Target, a cytochrome c domain-containing protein from Leptospiraceae: MKYLLAMPFVLLLSCTSAQVKTKDDARAAEIWLAACSFCHGVDGKPPAEWADKGMRKFGTFGMKMGFFFGGDKMRAGIARTIAEGKGTEMRPFKGHLTDAEIAALVRHIESL
Starting binder, an antibody Fv with heavy chain (H:) and light chain (L:): VH: EVQLVESGGGLVKPGGSLKLSCAASGFDFDDYAMSWVRQTPEKRLELVAHISYDSSYTYYPDTVKGRFTISRDNAKNTLYLQMSSLKSEDTAMYYCTRLAFPLGHPAYWGQGTTLTVSS VL: DIVMTQSHKFMSTSVGDRVSITCKASQDISHWLAWYQQRPGQSPKLLIYSASRRHTGVPDRFTGSGSGTDFTFTISSVQAEDLAVYYCQQLMRLPYTFGGGTKLEIK

Backbone model:
Amino acid sequence: MKYLLAMPFVLLLSCTSAQVKTKDDARAAEIWLAACSFCHGVDGKPPAEWADKGMRKFGTFGMKMGFFFGGDKMRAGIARTIAEGKGTEMRPFKGHLTDAEIAALVRHIESL
Amino acid sequence: EVQLVESGGGLVKPGGSLKLSCAASGFDFDDYAMSWVRQTPEKRLELVAHISYDSSYTYYPDTVKGRFTISRDNAKNTLYLQMSSLKSEDTAMYYCTRLAFPLGHPAYWGQGTTLTVSS
Amino acid sequence: DIVMTQSHKFMSTSVGDRVSITCKASQDISHWLAWYQQRPGQSPKLLIYSASRRHTGVPDRFTGSGSGTDFTFTISSVQAEDLAVYYCQQLMRLPYTFGGGTKLEIK
């Protein structure tokens, strides 16, 4: 009569994860360009002014190894830095960006 | 053209309540964070509340926290400010603002609606 | 809260003059500062963000400079329509506070 074909919880989680080409991912690229790239570089390679101050490059082999071995621990650390800021030069974004936008920024950084 | 039109201001006695509305047009409303900024009779500007594009985050300064509630209806392109326990120092012109994405500064301002709180 | 101070409440100038308005933050805000213009009877209008970047459509005569705690807004050749109150705002830390405003009067 009526089918009770509720999708399994695992399948729904899989579909949700596989479908994250979200507004937040598009927004993360836009946030990166407008708010982050001035210091970190569009491609994660800081301009000379910031590189001379020791600003970390993104997308390096060392950083890729950090993501590989550190996993979610590394992602959480980057998310906290974005949320809380660092020093007087990296503005805290908690309360201005949503947690979803910050998580999407971490994915953007990982993809560099 | 970005347009923001506030309404609902008026005269209220101390302790009263009032709800402001802001009708938005000329842009995709659900892409932008919004805020309320007030201008006191002394011409000082103060952030009153802000809300993320999806309502997942709100912010209130201590001066209004617990008394004011910002909300939005993205289907109706409308921003709201519910105010309660009003005080004389809440007397101001209230502006609806669209915040610049992603930096969060008020880039576009409505014409404002006036709240007067007087005994 | 970060206090934003505009030390001159009023300034008087003539058409064609160069004028500079200052804004001082009570703590380091890097470049996270905006400038607004409010003409008589109008709502505020964004002119400058990130200390020095002009908002879309803002004439070249309006410039901003500075970082850290000391910021300057400059009109290189004042026009009659520049009669307004000018406000700075810090965007470093919530609440994003405004300066008290500087009213520019044109002779």

Residues are numbered sequentially along each chain as shown, not in an antibody scheme. Binder residues carry H: or L:, and target residues are called "target".

The antibody sat on a helical patch (target Lys23 to Ala35, plus Glu101) and a neighboring loop (target Gly87 to Thr98). The patch mixed charge with small greasy spots. H:Asp31 formed a salt bridge with target Lys23, and H:Tyr53 lay over target Lys23, Arg27 and Glu101 while hydrogen bonding to target Asp24. H:Phe101, H:Pro102 and H:Leu103 covered target Ile31, Ala34 and Ala35. The light chain held the loop, with L:Trp32 and L:Met92 against target Arg91 and L:Leu94 against target Gly95.

All of this is computer prediction, the structures as well as the verdicts, which judge each modelled binding interface; nothing was measured. Each variant is compared with the incumbent, the best design up to that point.

## Variant 1: L:Leu94

The mutation was phenylalanine in place of L:Leu94, in the third light-chain loop (CDR-L3). The calculation was neutral, so the incumbent stayed. Leucine had rested on target Gly95, and phenylalanine did the same. Glycine has no side chain for a ring to grip, which may be why the exchange changed so little.

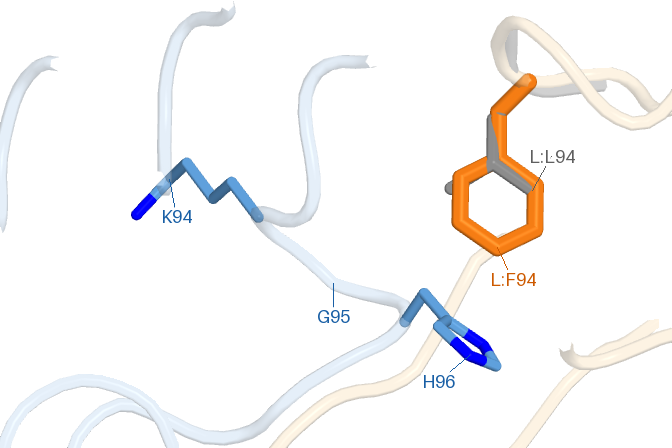
Phenylalanine in place of L:Leu94, near target Lys94, Gly95 and His96; the old side chain is gray, the new one orange and the target blue. The close-ups each come from a single predicted structure, whose polar contacts are dashed; a bond that most other predictions lack is treated as absent in the text.

## Variant 2: H:Gly104 and L:Arg53

This variant paired serine in place of H:Gly104 (CDR-H3) with methionine in place of L:Arg53 (CDR-L2). It too came out level, and the incumbent was kept. H:Ser104 gained a hydrogen bond and contact with target His96, where glycine had made only slight contact. H:Leu103, however, lost its backbone hydrogen bond to target Arg91, which may have offset the gain. L:Arg53 had hardly met the target, and L:Met53 made no steady contact.

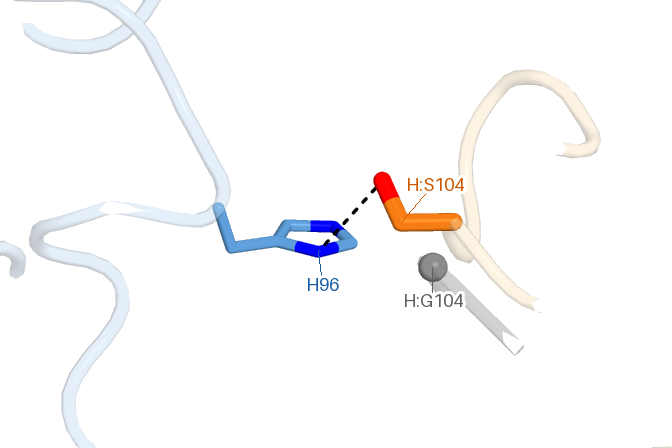
Serine in place of H:Gly104, near target His96.

## Variant 3: L:Trp32

Here phenylalanine replaced L:Trp32 in CDR-L1. The mutation was strongly disfavored by the calculation and was dropped. The tryptophan had lain against target Arg91; the phenylalanine could not be placed with confidence, so its contacts cannot be read. Phenylalanine is aromatic too, but smaller, and probably covered the arginine less well.

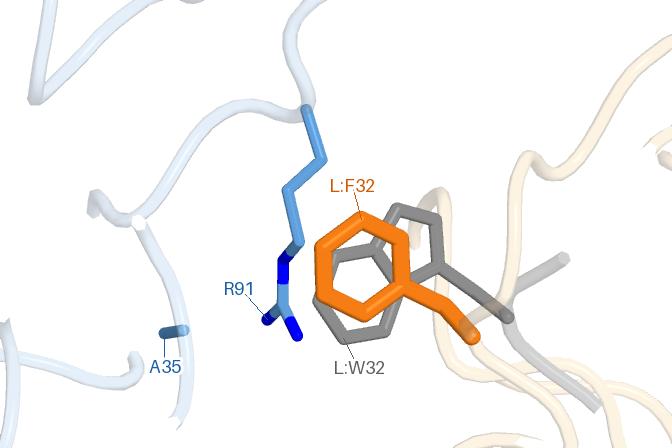
Phenylalanine in place of L:Trp32, near target Ala35 and Arg91.

## Variant 4: L:Met92

The mutation was tryptophan in place of L:Met92, in CDR-L3. It was favored by the calculation and became the new incumbent. Methionine had touched target Thr88 and Arg91. Tryptophan kept both, reached target Met90 and Pro92 as well, and its backbone hydrogen bonded to target Arg91. The likely reason is size: a broad aromatic side chain can cover more of this loop than methionine can.

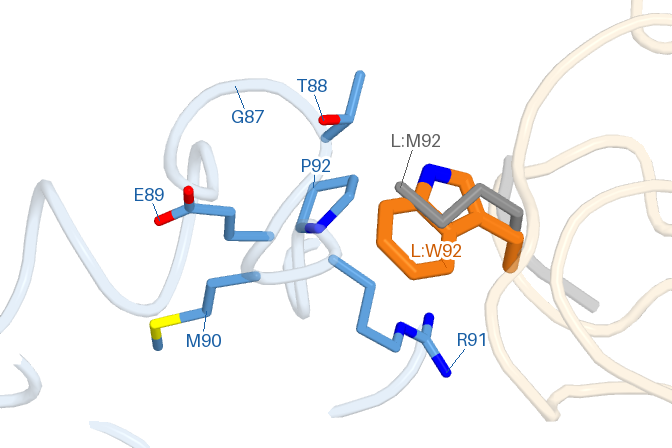
Tryptophan in place of L:Met92, near target Thr88, Met90, Arg91 and Pro92.

## Variant 5: H:Phe101 and H:Gly104

Two CDR-H3 mutations came together: leucine in place of H:Phe101 and tyrosine in place of H:Gly104. The pair was strongly disfavored by the calculation, and the incumbent stood. H:Phe101 had covered target Arg27, Glu30 and Ile31, while H:Gly104 sat beside target His96. Neither new side chain was placed reliably. Losing the aromatic ring or crowding the glycine position could each be to blame, and this variant cannot separate them.

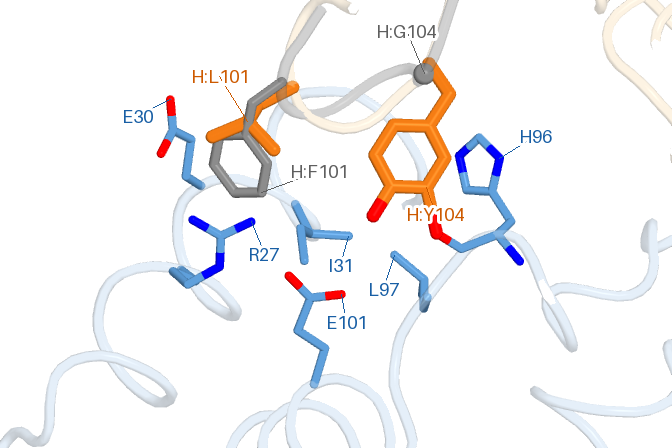
Leucine in place of H:Phe101 and tyrosine in place of H:Gly104, near target Arg27, Glu30, Ile31 and His96.

## Variant 6: H:Tyr53 and L:Trp92

This variant put arginine in place of H:Tyr53 (CDR-H2) and phenylalanine in place of L:Trp92. The calculation saw no real difference, so neither was carried forward. H:Arg53 formed salt bridges with target Asp24 and Glu101 but also sat near the like charges of target Lys23 and Arg27, a plausible trade-off. L:Phe92 kept target Thr88 and Arg91 but lost target Met90, Pro92 and the backbone hydrogen bond. The two effects cannot be told apart.

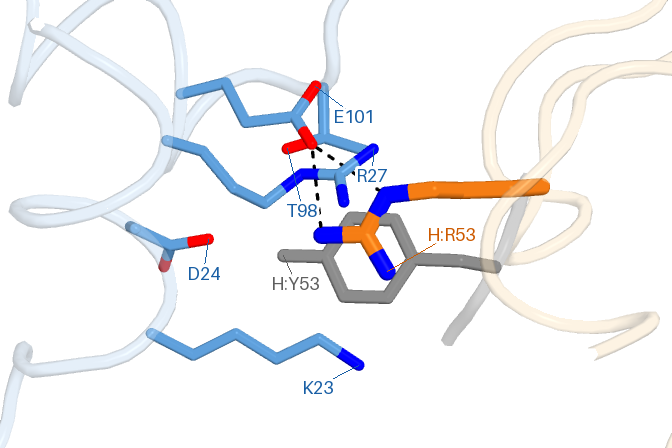
Arginine in place of H:Tyr53, near target Lys23, Asp24, Arg27 and Glu101.

## Variant 7: H:Phe101

Methionine replaced H:Phe101, this time with no other mutation. It was strongly disfavored by the calculation, and the incumbent remained. The ring's contacts with target Arg27, Glu30 and Ile31 gave way to a side chain with no dependable position. Methionine is greasy and fairly long, so what it most clearly lacks is the aromatic ring, and that is the likeliest reason.

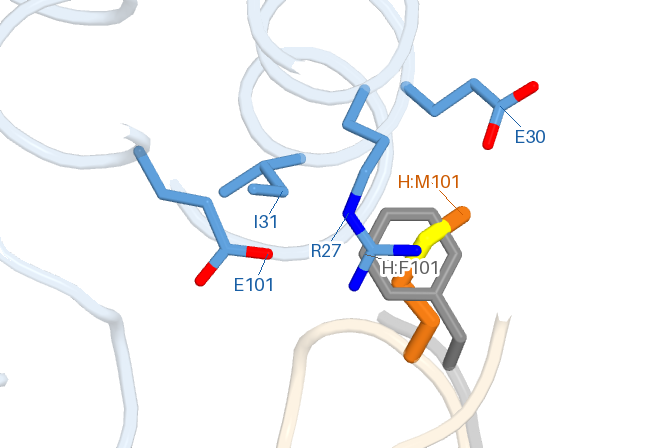
Methionine in place of H:Phe101, near target Arg27, Glu30 and Ile31.

## Variant 8: L:Asp28 and L:Leu91

The mutations were tryptophan in place of L:Asp28 (CDR-L1) and methionine in place of L:Leu91 (CDR-L3). Together they were neutral in the calculation, and the incumbent was kept. L:Trp28 met target Thr88 and Glu89, where the aspartate had no steady contact at that stage. L:Met91 kept the hydrogen bond to target Arg91, as expected of a bond made by the backbone. The contacts don't explain why the added tryptophan surface brought no gain.

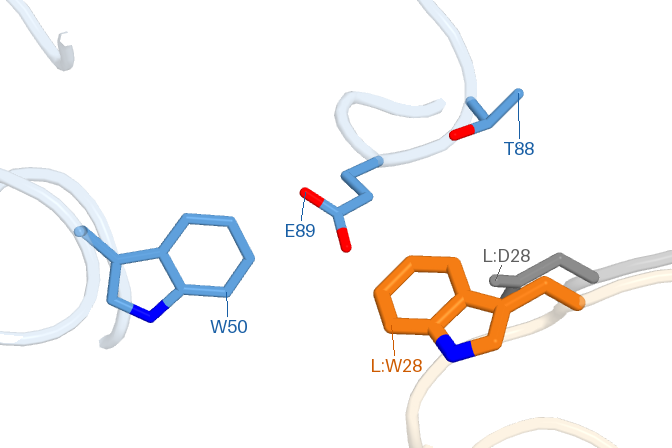
Tryptophan in place of L:Asp28, near target Trp50, Thr88 and Glu89.

## Variant 9: H:His50 and H:Ser52

In CDR-H2, asparagine replaced H:His50 and histidine replaced H:Ser52. The pair was disfavored by the calculation and was not kept. The H:His50 side chain had hydrogen bonded to the backbone of target Gly95, and asparagine made no steady contact. H:His52 did settle against target Thr98, but H:Tyr53 lost its contacts with target Thr98 and Glu101. The shorter asparagine may simply have fallen short, though either mutation could be responsible.

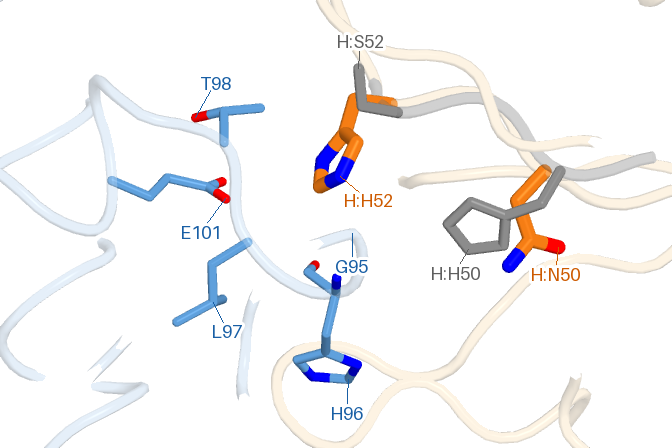
Asparagine in place of H:His50 and histidine in place of H:Ser52, near target Gly95, Thr98 and Glu101.

## Variant 10: H:Pro102

Leucine took the place of H:Pro102 at the tip of the CDR-H3 contact. It was strongly disfavored by the calculation, and the incumbent stayed. The proline had touched target Glu30, Ile31 and Ala34, with a backbone hydrogen bond to target His96; the leucine had no trustworthy position. Both residues are nonpolar, so the loss probably reflects proline's rigidity or compact shape rather than greasiness.

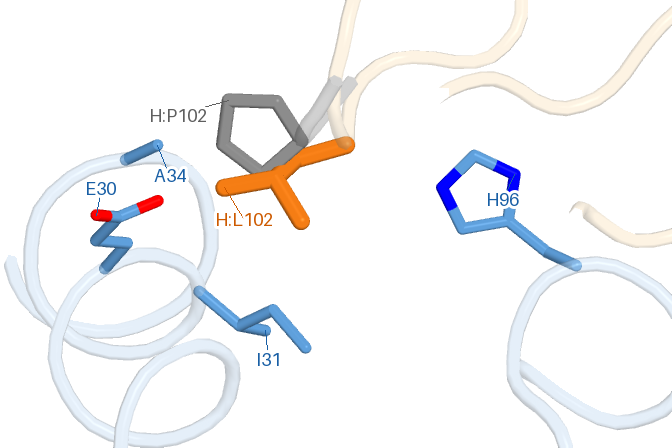
Leucine in place of H:Pro102, near target Glu30, Ile31, Ala34 and His96.

## Variant 11: L:Leu94 again

Phenylalanine in place of L:Leu94 was tried again, now beside L:Trp92. This time it was favored by the calculation and became the new incumbent. The residue's own contact, with target Gly95, was unchanged, but L:Tyr96 gained a hydrogen bond to target His96. The changed surroundings may matter, since the same mutation had been neutral beside L:Met92, but the contacts only partly explain the difference.

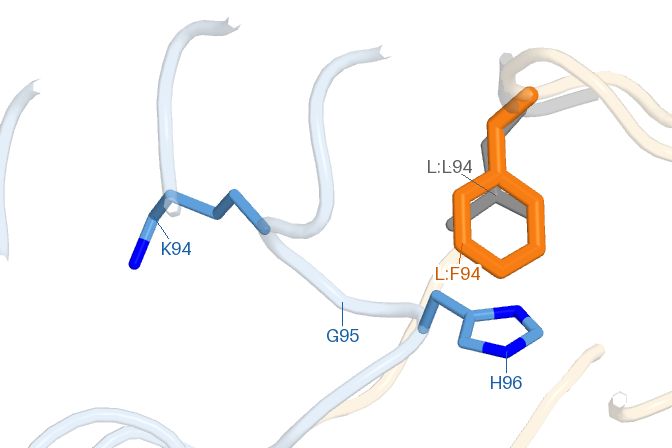
Phenylalanine in place of L:Leu94, near target Lys94, Gly95 and His96.

## Variant 12: L:Ser30 and L:Leu91

The pair was asparagine in place of L:Ser30 (CDR-L1) and tyrosine in place of L:Leu91 (CDR-L3). It was favored by the calculation, and both mutations entered the incumbent. L:Ser30 had no steady contact, whereas the L:Asn30 side chain hydrogen bonded to the backbone of target Thr88, perhaps because it reaches farther. L:Tyr91 kept the backbone bond to target Arg91 and added one to target His96. H:Asp30 also gained a salt bridge with target Lys23. Credit belongs to the pair, not to either member.

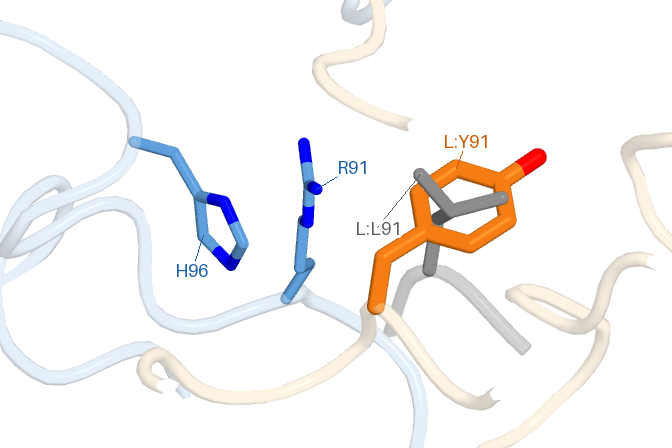
Tyrosine in place of L:Leu91, near target Arg91 and His96.

## Variant 13: L:Trp92

Glutamine replaced L:Trp92. The calculation strongly disfavored it, and the tryptophan stayed. Glutamine kept a backbone hydrogen bond to target Arg91 but lost the one to target His96, along with every side-chain contact to target Thr88, Met90, Arg91 and Pro92. A small polar chain probably cannot replace that broad aromatic surface.

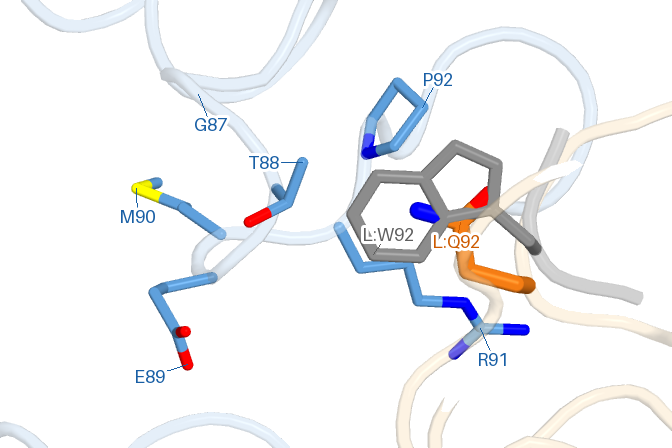
Glutamine in place of L:Trp92, near target Thr88, Met90, Arg91 and Pro92.

## Variant 14: H:Ser52 and H:Tyr53

Proline replaced H:Ser52 and arginine replaced H:Tyr53. The pair was disfavored by the calculation, and the incumbent held. H:Arg53 again bridged target Asp24 and Glu101 while sitting close to target Arg27, and H:Asp30 lost both of its bonds to target Lys23. Repulsion between like charges may have contributed, but the proline's share is unknown.

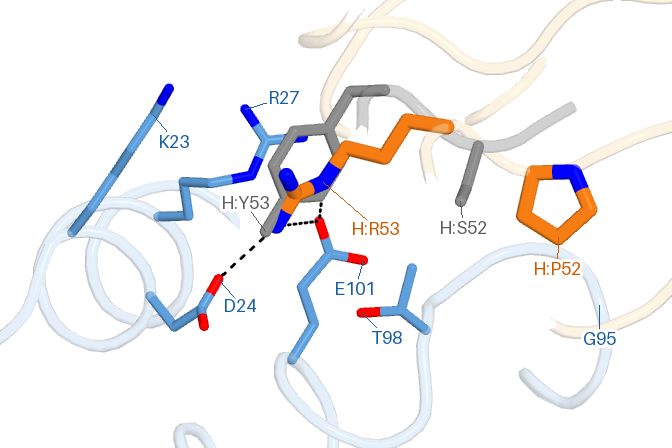
Proline in place of H:Ser52 and arginine in place of H:Tyr53, near target Asp24, Arg27, Thr98 and Glu101.

## Variant 15: H:Tyr53 and H:Leu103

Tryptophan replaced H:Tyr53, and proline replaced H:Leu103 in CDR-H3. Together they were disfavored by the calculation and were set aside. H:Trp53 still covered target Lys23 and Arg27, but its hydrogen bond went to target Glu101 instead of Asp24. H:Pro103 gave up target Ala35 for target His96 and Leu97. Either shift could account for the result.

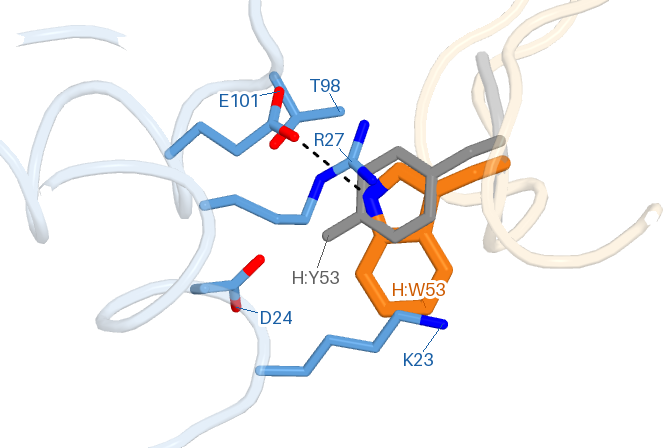
Tryptophan in place of H:Tyr53, near target Lys23, Asp24, Arg27 and Glu101.

## Variant 16: H:Ser52 and L:Arg93

Arginine replaced H:Ser52, and glutamine replaced L:Arg93 in CDR-L3. The pair was strongly disfavored by the calculation, and the incumbent stayed. H:Ser52 had only grazed target Thr98, while L:Arg93 had lain against target Pro92. Neither replacement was confidently placed, so the contacts give no explanation.

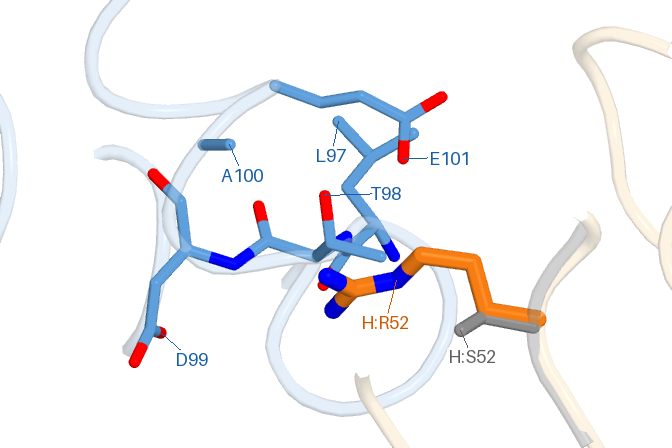
Arginine in place of H:Ser52, laid onto the earlier design's pose, near target Thr98 and Glu101.

## The final design

The best design was the incumbent from variant 12, carrying L:Asn30, L:Tyr91, L:Trp92 and L:Phe94. The calculation strongly favored it over the start, with moderate confidence in its predicted interface.

Final binder: VH: EVQLVESGGGLVKPGGSLKLSCAASGFDFDDYAMSWVRQTPEKRLELVAHISYDSSYTYYPDTVKGRFTISRDNAKNTLYLQMSSLKSEDTAMYYCTRLAFPLGHPAYWGQGTTLTVSS VL: DIVMTQSHKFMSTSVGDRVSITCKASQDINHWLAWYQQRPGQSPKLLIYSASRRHTGVPDRFTGSGSGTDFTFTISSVQAEDLAVYYCQQYWRFPYTFGGGTKLEIK

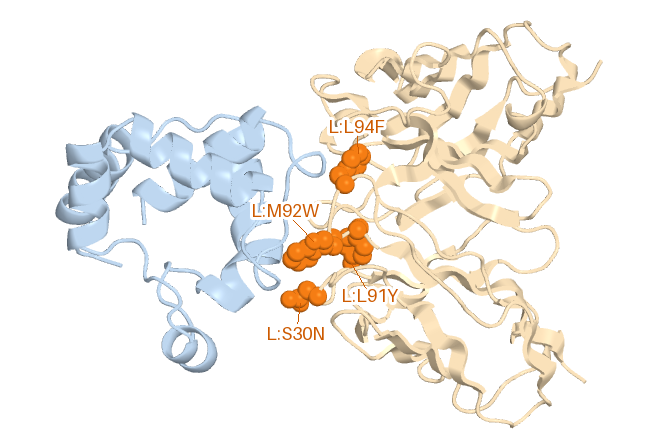
The whole final complex, with the target pale blue, the binder pale orange and the side chains that differ from the start as orange spheres.

## What this target wants from a binder

The predictions favor a large aromatic side chain at L:92, over target Thr88 to Pro92. Tryptophan beat methionine there, and glutamine failed badly; phenylalanine was tried only alongside another mutation. They also favor tryptophan at L:32, against target Arg91, where even phenylalanine was a large step down.

In CDR-H3, the predictions favor phenylalanine at H:101, over target Arg27, Glu30 and Ile31, and proline at H:102, against target Ile31 and Ala34. The greasy replacements tried there fared far worse, so being nonpolar is not enough.

Phenylalanine at L:94 was favored only once L:Trp92 was in place, a reminder that a neutral mutation can be worth retrying in a new setting. Asparagine at L:30 and tyrosine at L:91 were favored as a pair.

At H:53, tyrosine remains the safest choice beside the mixed charges of target Lys23, Asp24, Arg27 and Glu101. Arginine and tryptophan brought no gain, though always in company. H:Asp30 and H:Asp31 suit target Lys23 by charge, but neither was varied.

The predictions advise against shrinking or swapping the aromatic residues at L:32, L:92 and H:101, and against replacing H:Pro102. More tentatively, they advise leaving H:Ser52 alone: histidine, proline and arginine there all belonged to disfavored pairs, so the fault may lie with their partners.